Mutating an antibody Fv against an inorganic pyrophosphatase

The target is an inorganic pyrophosphatase from Actinomycetes: MWEQANSLVGDAEIVIDRPAGTPHPKVSSFIYRLDYGFLSGTQGGDGEGIDVWVGSSPARTVSAVACTVDLLKRNAEVKFLWRCSSDEIALVEGFYAPQPQAPVVIHRPK

The starting antibody has these heavy and light variable domains: VH: EVQLQQSGADLVKPGASVKLSCTASGFSVNDYPIHWVKQRPEQGLEWIGRIYARLDDIKYDPKFQGKATITTDTSSNTAYLQLSSLTSEDTAVYYCASLQFSRRGLKAYWGQGTSVTVSS VL: DIQMTQSPASLSASVGETVTITCRASGNIFGELAWYQQKQGKSPQLLVYSASNLADGVPSRFSGSGSGTQYSLKINSLQPEDFGSYYCQHLFIFPFTFGGGTKLEIK

In silico complex, binder last:
Amino acid sequence: MWEQANSLVGDAEIVIDRPAGTPHPKVSSFIYRLDYGFLSGTQGGDGEGIDVWVGSSPARTVSAVACTVDLLKRNAEVKFLWRCSSDEIALVEGFYAPQPQAPVVIHRPK
Amino acid sequence: EVQLQQSGADLVKPGASVKLSCTASGFSVNDYPIHWVKQRPEQGLEWIGRIYARLDDIKYDPKFQGKATITTDTSSNTAYLQLSSLTSEDTAVYYCASLQFSRRGLKAYWGQGTSVTVSS
Amino acid sequence: DIQMTQSPASLSASVGETVTITCRASGNIFGELAWYQQKQGKSPQLLVYSASNLADGVPSRFSGSGSGTQYSLKINSLQPEDFGSYYCQHLFIFPFTFGGGTKLEIK
């Protein structure tokens, strides 16, 4: 699973559409603390590109996966945390913590 | 508004190197990828590679590994293509382009091309 | 790596005719295909993205279709400004390779 995830993200065009420091489009108090976007050429649970958070670690790996369930959309998604340190994973968790559909974050095994 | 301005034509000798420039206006080369494309006389387009400086990510077609080196200088908002060990096969027009995906679209911006002639 | 095979390499047609250009991918590209037009001496311009979506400003006489490994560009009722070269490019996984091109000439 983790090697397939590394290949999927590593071979895709990453598109940053929510740069770090910008507010969430619907709830302006939620600030993206890392670059956030999607993988062009992939399909997520909603049929659109798979979402990705991008950190600054030199290791080009998927560091963690965020799994979400959205009851309003009746949708479940997997979001990749690419090149994220443990501190950066914590920033992603903090972004979701006040939201009603806070994800389960699964860390890459050592 | 968005434009990619490329450096002028170059006449070079075999075995030399050349460095082509592509200066963006209307966006930062740090924030959007820059692709390089080769077109030999009366022939088709060949994808060389692309740099996405914000992500520190450079991809090349294997055919151009060792031939081409793509870099950026964010302070001048310029991408570069360096071609080494030039031969007659490198005589071509070289384009830079920015392929800017959104979730429901794609915008493509192309430079005007730079002609490189390798004379024997 | 995915290779694109484009056909025909050249095509002669008259104003008002309908033409179809095809690209075949060596593996599934899941609709991640762009079409470009290049007029003599000019840079390429995007016509179609995601196999079937027209880029802004592209006339409705252009249409793209296909899925999997088989893709087509159709030009209905050719106009004088449509003559030139056409290229497909897949945008699925790196490297983003082009088809060999089709030169569309006036008959």

The site runs from helical Gly10 and Asp11, through Glu13, to a strand carrying Ile14, Val15 and Ile16. Around it lie the acidic Asp17, Asp35, Glu48 and Asp51, a loop with Phe38, Ser40 and Gly41, and the basic Arg60 and Arg83.

Residues marked heavy or light belong to the antibody and are numbered sequentially along each chain; all others belong to the target. Every structure and binding effect here is computed, and none is measured. Our starting design serves as the current lead.

1. We begin with heavy arginine 103 to isoleucine. This CDR-H3 arginine forms salt bridges with Asp17 and Asp51 and rests against Phe38. The mutation is predicted to be very harmful, so we drop it. The model finds no reliable placement for the antibody, probably because a short hydrocarbon side chain cannot pair with the two carboxylates.

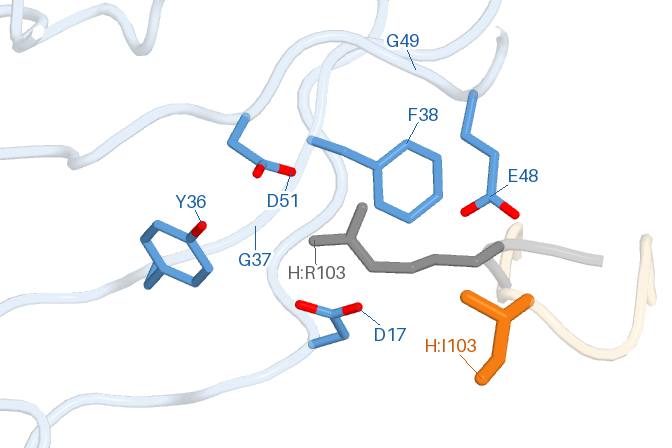
Heavy arginine 103 (old side chain, gray) to isoleucine (new, orange), overlaid on the earlier pose, with the target's Asp17, Phe38 and Asp51 in blue. Only one of the repeated predictions is pictured each time, with dashes for its possible hydrogen bonds; the text follows the consensus of the predictions, so the two can differ.

2. This variant combines heavy leucine 55 to glutamine with light glutamate 32 to threonine. The leucine, in CDR-H2, lies against Ile14 and Ile16 and makes a backbone hydrogen bond to Arg83; the CDR-L1 glutamate sits against Gly41. The pair scores level with the current lead and is not kept. Heavy Gln55 preserves the leucine's contacts and adds hydrogen bonds involving Ile14 and Arg60, while light Thr32 still meets Gly41. Those extra bonds bring no net predicted gain.

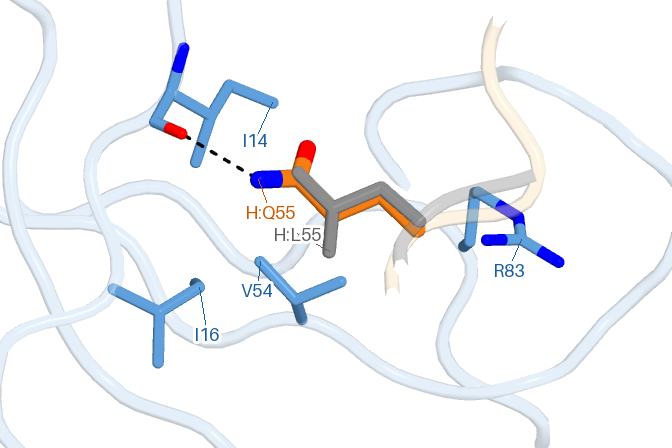
Heavy leucine 55 to glutamine, among Ile14, Ile16, Val54 and Arg83.

3. Next come heavy arginine 104 to lysine and light phenylalanine 94 to tyrosine. The arginine pairs with Glu48. The phenylalanine, in CDR-L3, covers Ala12 and Glu13, and its backbone hydrogen-bonds to that of Asp11. By the model, this variant is far less likely to bind, and we discard it. No dependable pose emerges. Both mutations look conservative, and we cannot tell whether the altered basic group, the added hydroxyl or both are responsible.

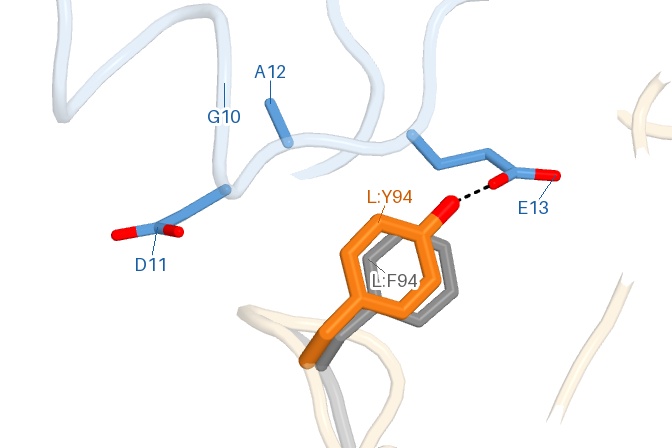
Light phenylalanine 94 to tyrosine, beside Gly10, Asp11, Ala12 and Glu13.

4. Now we take heavy leucine 55 to glutamine alone, again replacing the side chain against Ile14 and Ile16. It scores far below the current lead and is set aside. The model cannot settle on a complex. A polar amide may suit this greasy patch poorly, but the same glutamine is tolerated alongside light Thr32, and the contacts do not explain the difference.

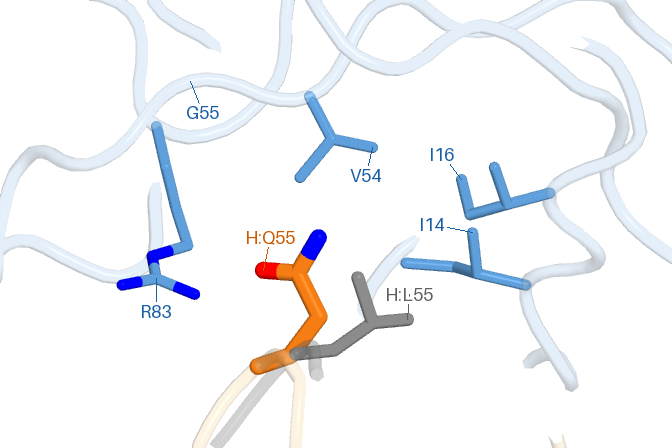
Heavy leucine 55 to glutamine, overlaid on the earlier pose near Ile14, Ile16, Val54 and Arg83.

5. Here the mutation is light glutamate 32 to asparagine, at the position resting on Gly41. It is predicted to be helpful, and the variant becomes the current lead. The asparagine only grazes Gly41, so added contact is an unlikely cause. Removing a negative charge near a largely acidic site may be what helps.

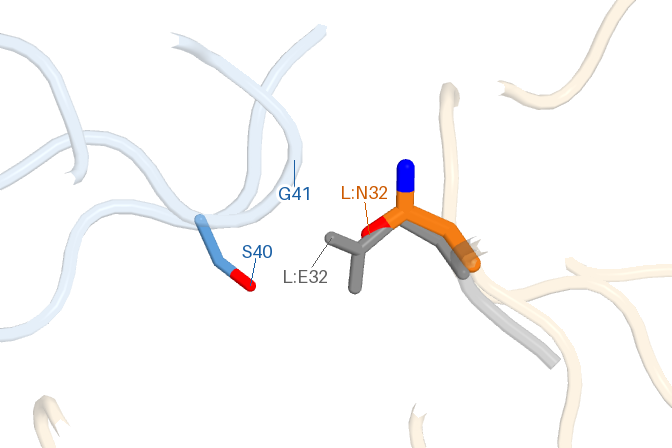
Light glutamate 32 to asparagine, near Ser40 and Gly41.

6. We turn to heavy aspartate 56 to glutamine. This CDR-H2 aspartate holds Arg60 through a salt bridge and a backbone hydrogen bond. The change is predicted to be harmless but no improvement, so the aspartate stays. Glutamine keeps the backbone bond and trades the salt bridge for a hydrogen bond to Arg83, which suggests the charge is dispensable.

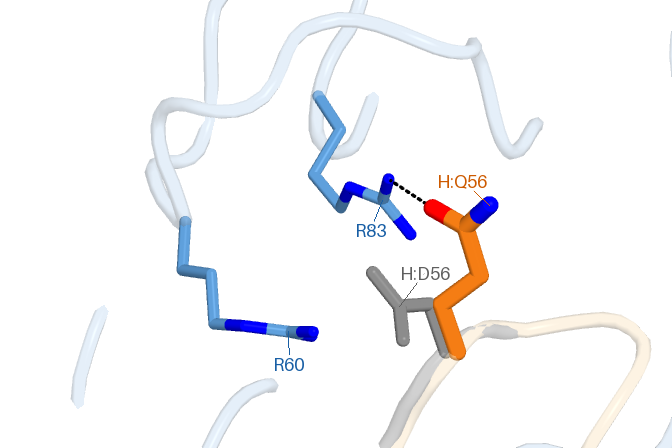
Heavy aspartate 56 to glutamine, with Arg60 and Arg83.

7. This variant pairs heavy tyrosine 52 to phenylalanine with light phenylalanine 92 to leucine. The tyrosine, in CDR-H2, brushes Glu13, Ile14 and Ile16; the phenylalanine, in CDR-L3, lies on Gly41. The model finds binding more likely, and both mutations enter the current lead. Each new residue touches what its predecessor did, and light Phe94 now also packs against Asp11. A smaller neighbor may let that loop settle closer, though this variant cannot separate the two mutations.

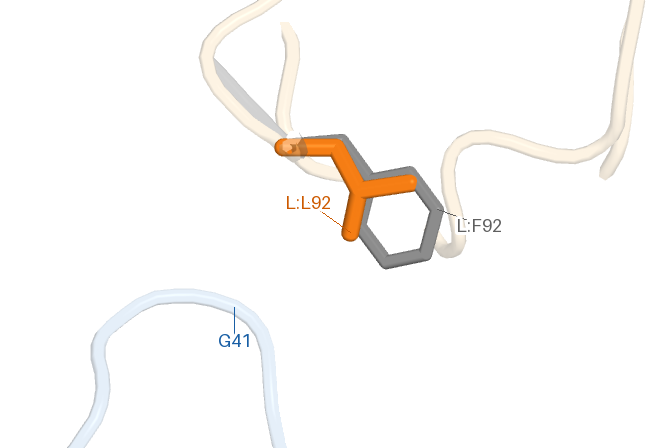
Light phenylalanine 92 to leucine, facing Gly41.

8. We try heavy aspartate 56 to histidine, replacing the residue paired with Arg60. The score is essentially unchanged, and we keep the aspartate. Histidine makes only glancing contact with Arg60 and Arg83, so even the backbone hydrogen bond appears expendable.

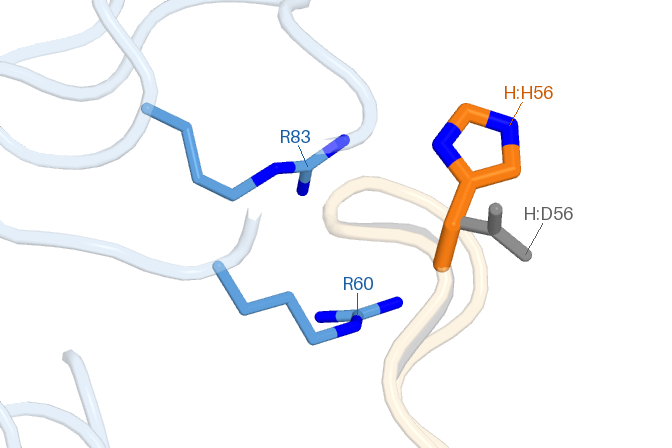
Heavy aspartate 56 to histidine, near Arg60 and Arg83.

9. Next is heavy arginine 104 to threonine. Although it pairs with Glu48 in the starting design, this arginine has no consistent partner in the current lead. The mutation is predicted to be neutral and is not adopted. Threonine finds no lasting contact either, so there is probably little to lose here by now.

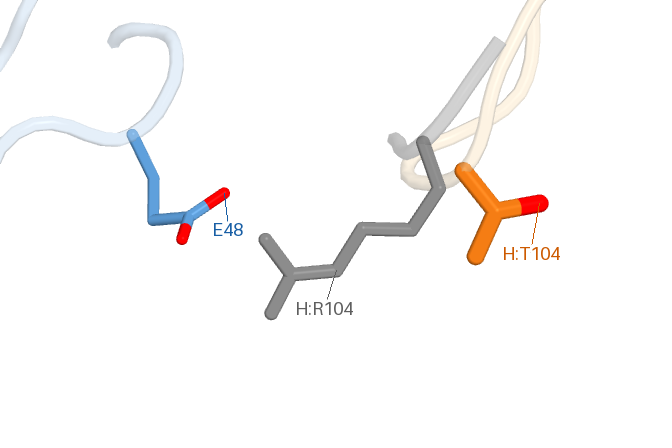
Heavy arginine 104 to threonine, shown with Glu48.

10. In CDR-L3, we change light isoleucine 93 to asparagine, where the side chain lies against Asp11. This variant scores above the current lead and replaces it. Asparagine packs against the same residue, with no new hydrogen bond evident. A polar amide is plausibly a better neighbor for a carboxylate than a hydrocarbon is.

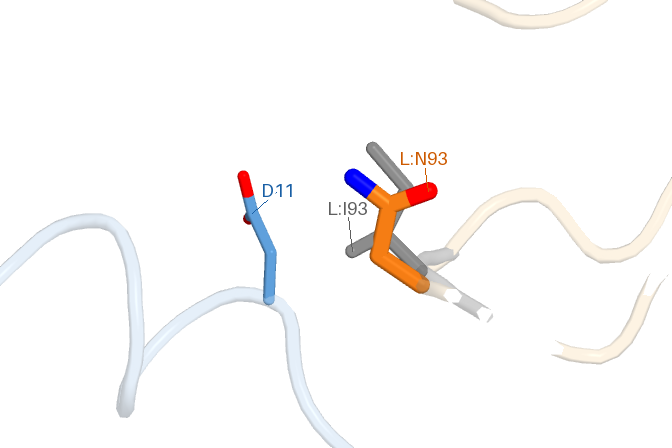
Light isoleucine 93 to asparagine, against Asp11.

11. Heavy phenylalanine 52 to tyrosine restores the original residue at a position skimming Glu13, Ile14 and Ile16. By the model, binding is about as likely as before, and phenylalanine stays. Tyrosine makes the same faint contacts. The hydroxyl seems unimportant, which points to light Leu92 as the likelier source of the gain in variant 7.

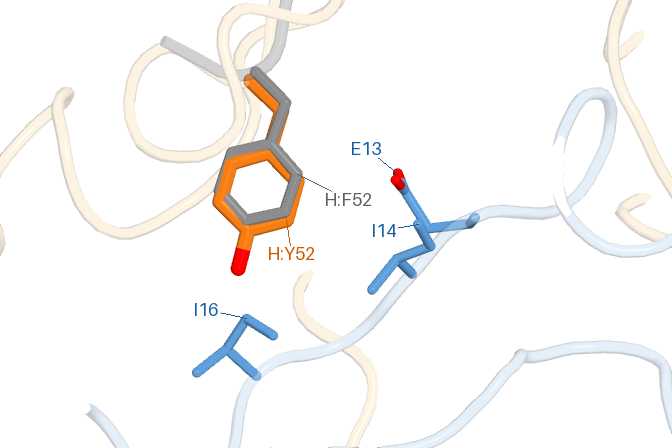
Heavy phenylalanine 52 to tyrosine, near Glu13, Ile14 and Ile16.

12. We move to heavy serine 102 to threonine, a CDR-H3 position just within reach of Phe38. The variant scores on a par with the current lead, which stands. Threonine touches Phe38 just as lightly, so its extra methyl group apparently finds little to do.

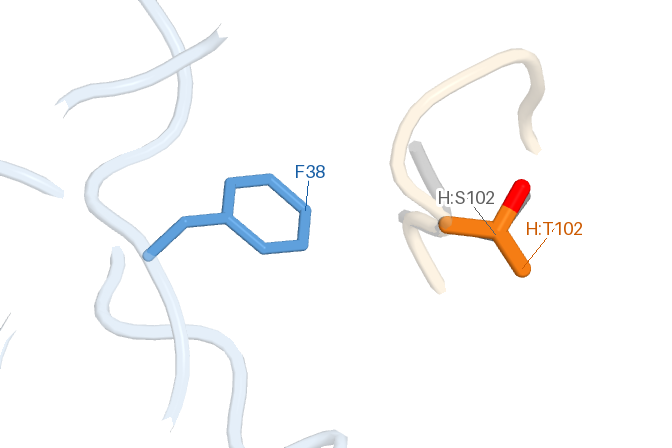
Heavy serine 102 to threonine, beside Phe38.

13. This variant joins heavy leucine 55 to phenylalanine with heavy arginine 103 to tyrosine. The leucine contacts Ile14, Ile16 and Arg83; the arginine bridges Asp17 and Asp51 next to Phe38. Together they are predicted to be severely harmful, and neither is kept. The model gives no trustworthy pose. Losing the arginine's charge could be enough, as variant 1 suggests, but the bulkier ring at heavy 55 may also contribute.

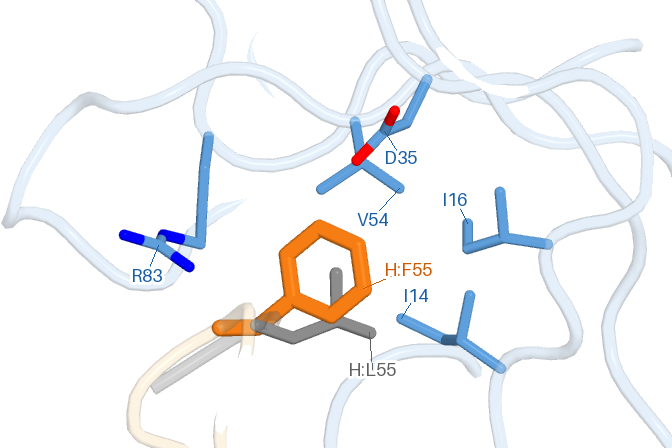
Heavy leucine 55 to phenylalanine, overlaid on the earlier pose among Ile14, Ile16, Val54 and Arg83.

14. Now comes heavy leucine 55 to valine, on the patch formed by Ile14 and Ile16. Predicted binding holds steady, and the leucine remains. Valine keeps that packing and the backbone bond to Arg83, and also reaches Val54. Nearby, heavy Arg54 gains packing on Asp35 and heavy Asp56 pairs with Arg83. A smaller aliphatic residue seems to serve equally well, with no benefit from the added contacts.

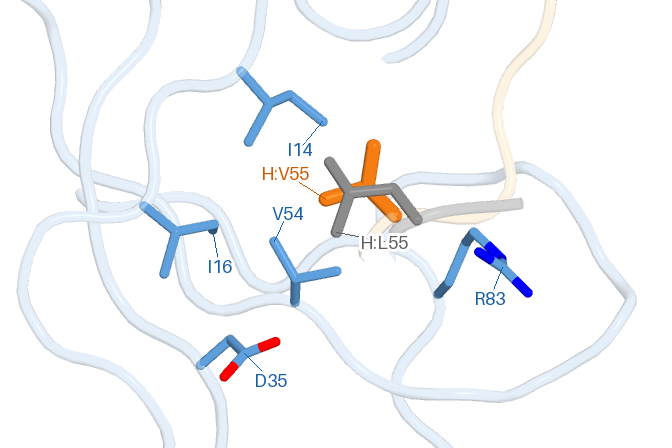
Heavy leucine 55 to valine, with Ile14, Ile16, Asp35, Val54 and Arg83.

15. We change heavy aspartate 56 to tyrosine, at the salt bridge to Arg60. This scores about the same as the current lead and is not carried forward. Only the backbone hydrogen bond to Arg60 survives, again suggesting that the side chain matters little.

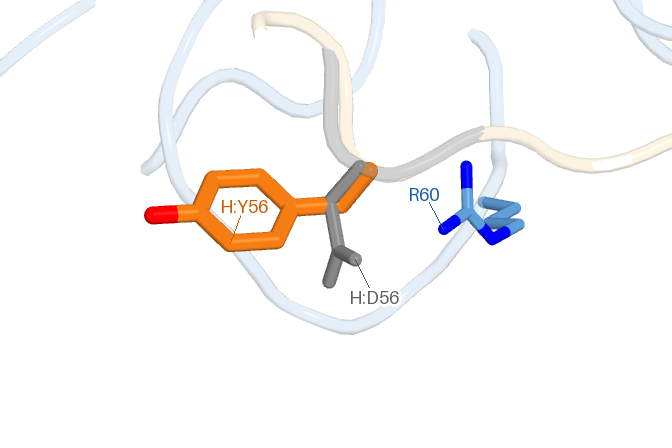
Heavy aspartate 56 to tyrosine, next to Arg60.

The best design is variant 10, carrying heavy Phe52 and light Asn32, Leu92 and Asn93. It scores far above the starting design, and the model is confident of its interface.

Its sequence is: VH: EVQLQQSGADLVKPGASVKLSCTASGFSVNDYPIHWVKQRPEQGLEWIGRIFARLDDIKYDPKFQGKATITTDTSSNTAYLQLSSLTSEDTAVYYCASLQFSRRGLKAYWGQGTSVTVSS VL: DIQMTQSPASLSASVGETVTITCRASGNIFGNLAWYQQKQGKSPQLLVYSASNLADGVPSRFSGSGSGTQYSLKINSLQPEDFGSYYCQHLLNFPFTFGGGTKLEIK

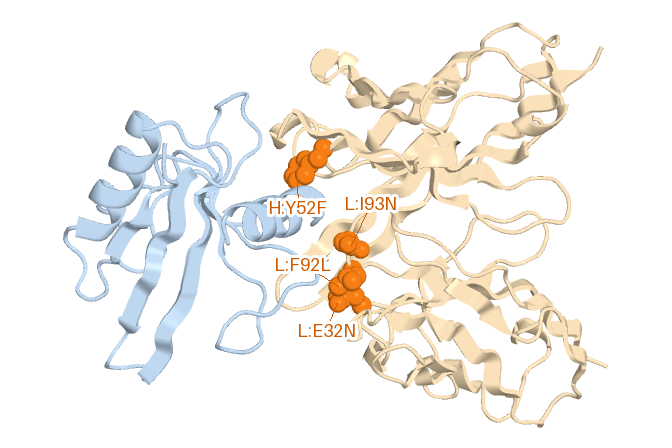
The final complex, with the target pale blue, the antibody pale orange and the mutated side chains as orange spheres.

So what does this target want? The predictions favor arginine at heavy 103, between Asp17 and Asp51, and a modest aliphatic residue, leucine or valine, at heavy 55 against Ile14 and Ile16. Light Phe94 along Asp11 to Glu13 is worth retaining, although it is never mutated alone. The modelled interface also rests on untested positions: heavy Arg50 pairs with Glu13, heavy Arg54 with Asp35 and heavy Asp57 with Arg60, while heavy Phe101 covers Glu13, Val15 and Ser40.

In the light chain, the predictions favor neutral, polar asparagine at 32 and 93, and probably leucine at 92. Heavy 52, 56 and 102 tolerate the changes tried, and heavy 104 accepts threonine once its salt bridge has lapsed. The model argues against uncharged replacements for heavy Arg103, against relying on glutamine at heavy 55, and against combining heavy Lys104 with light Tyr94.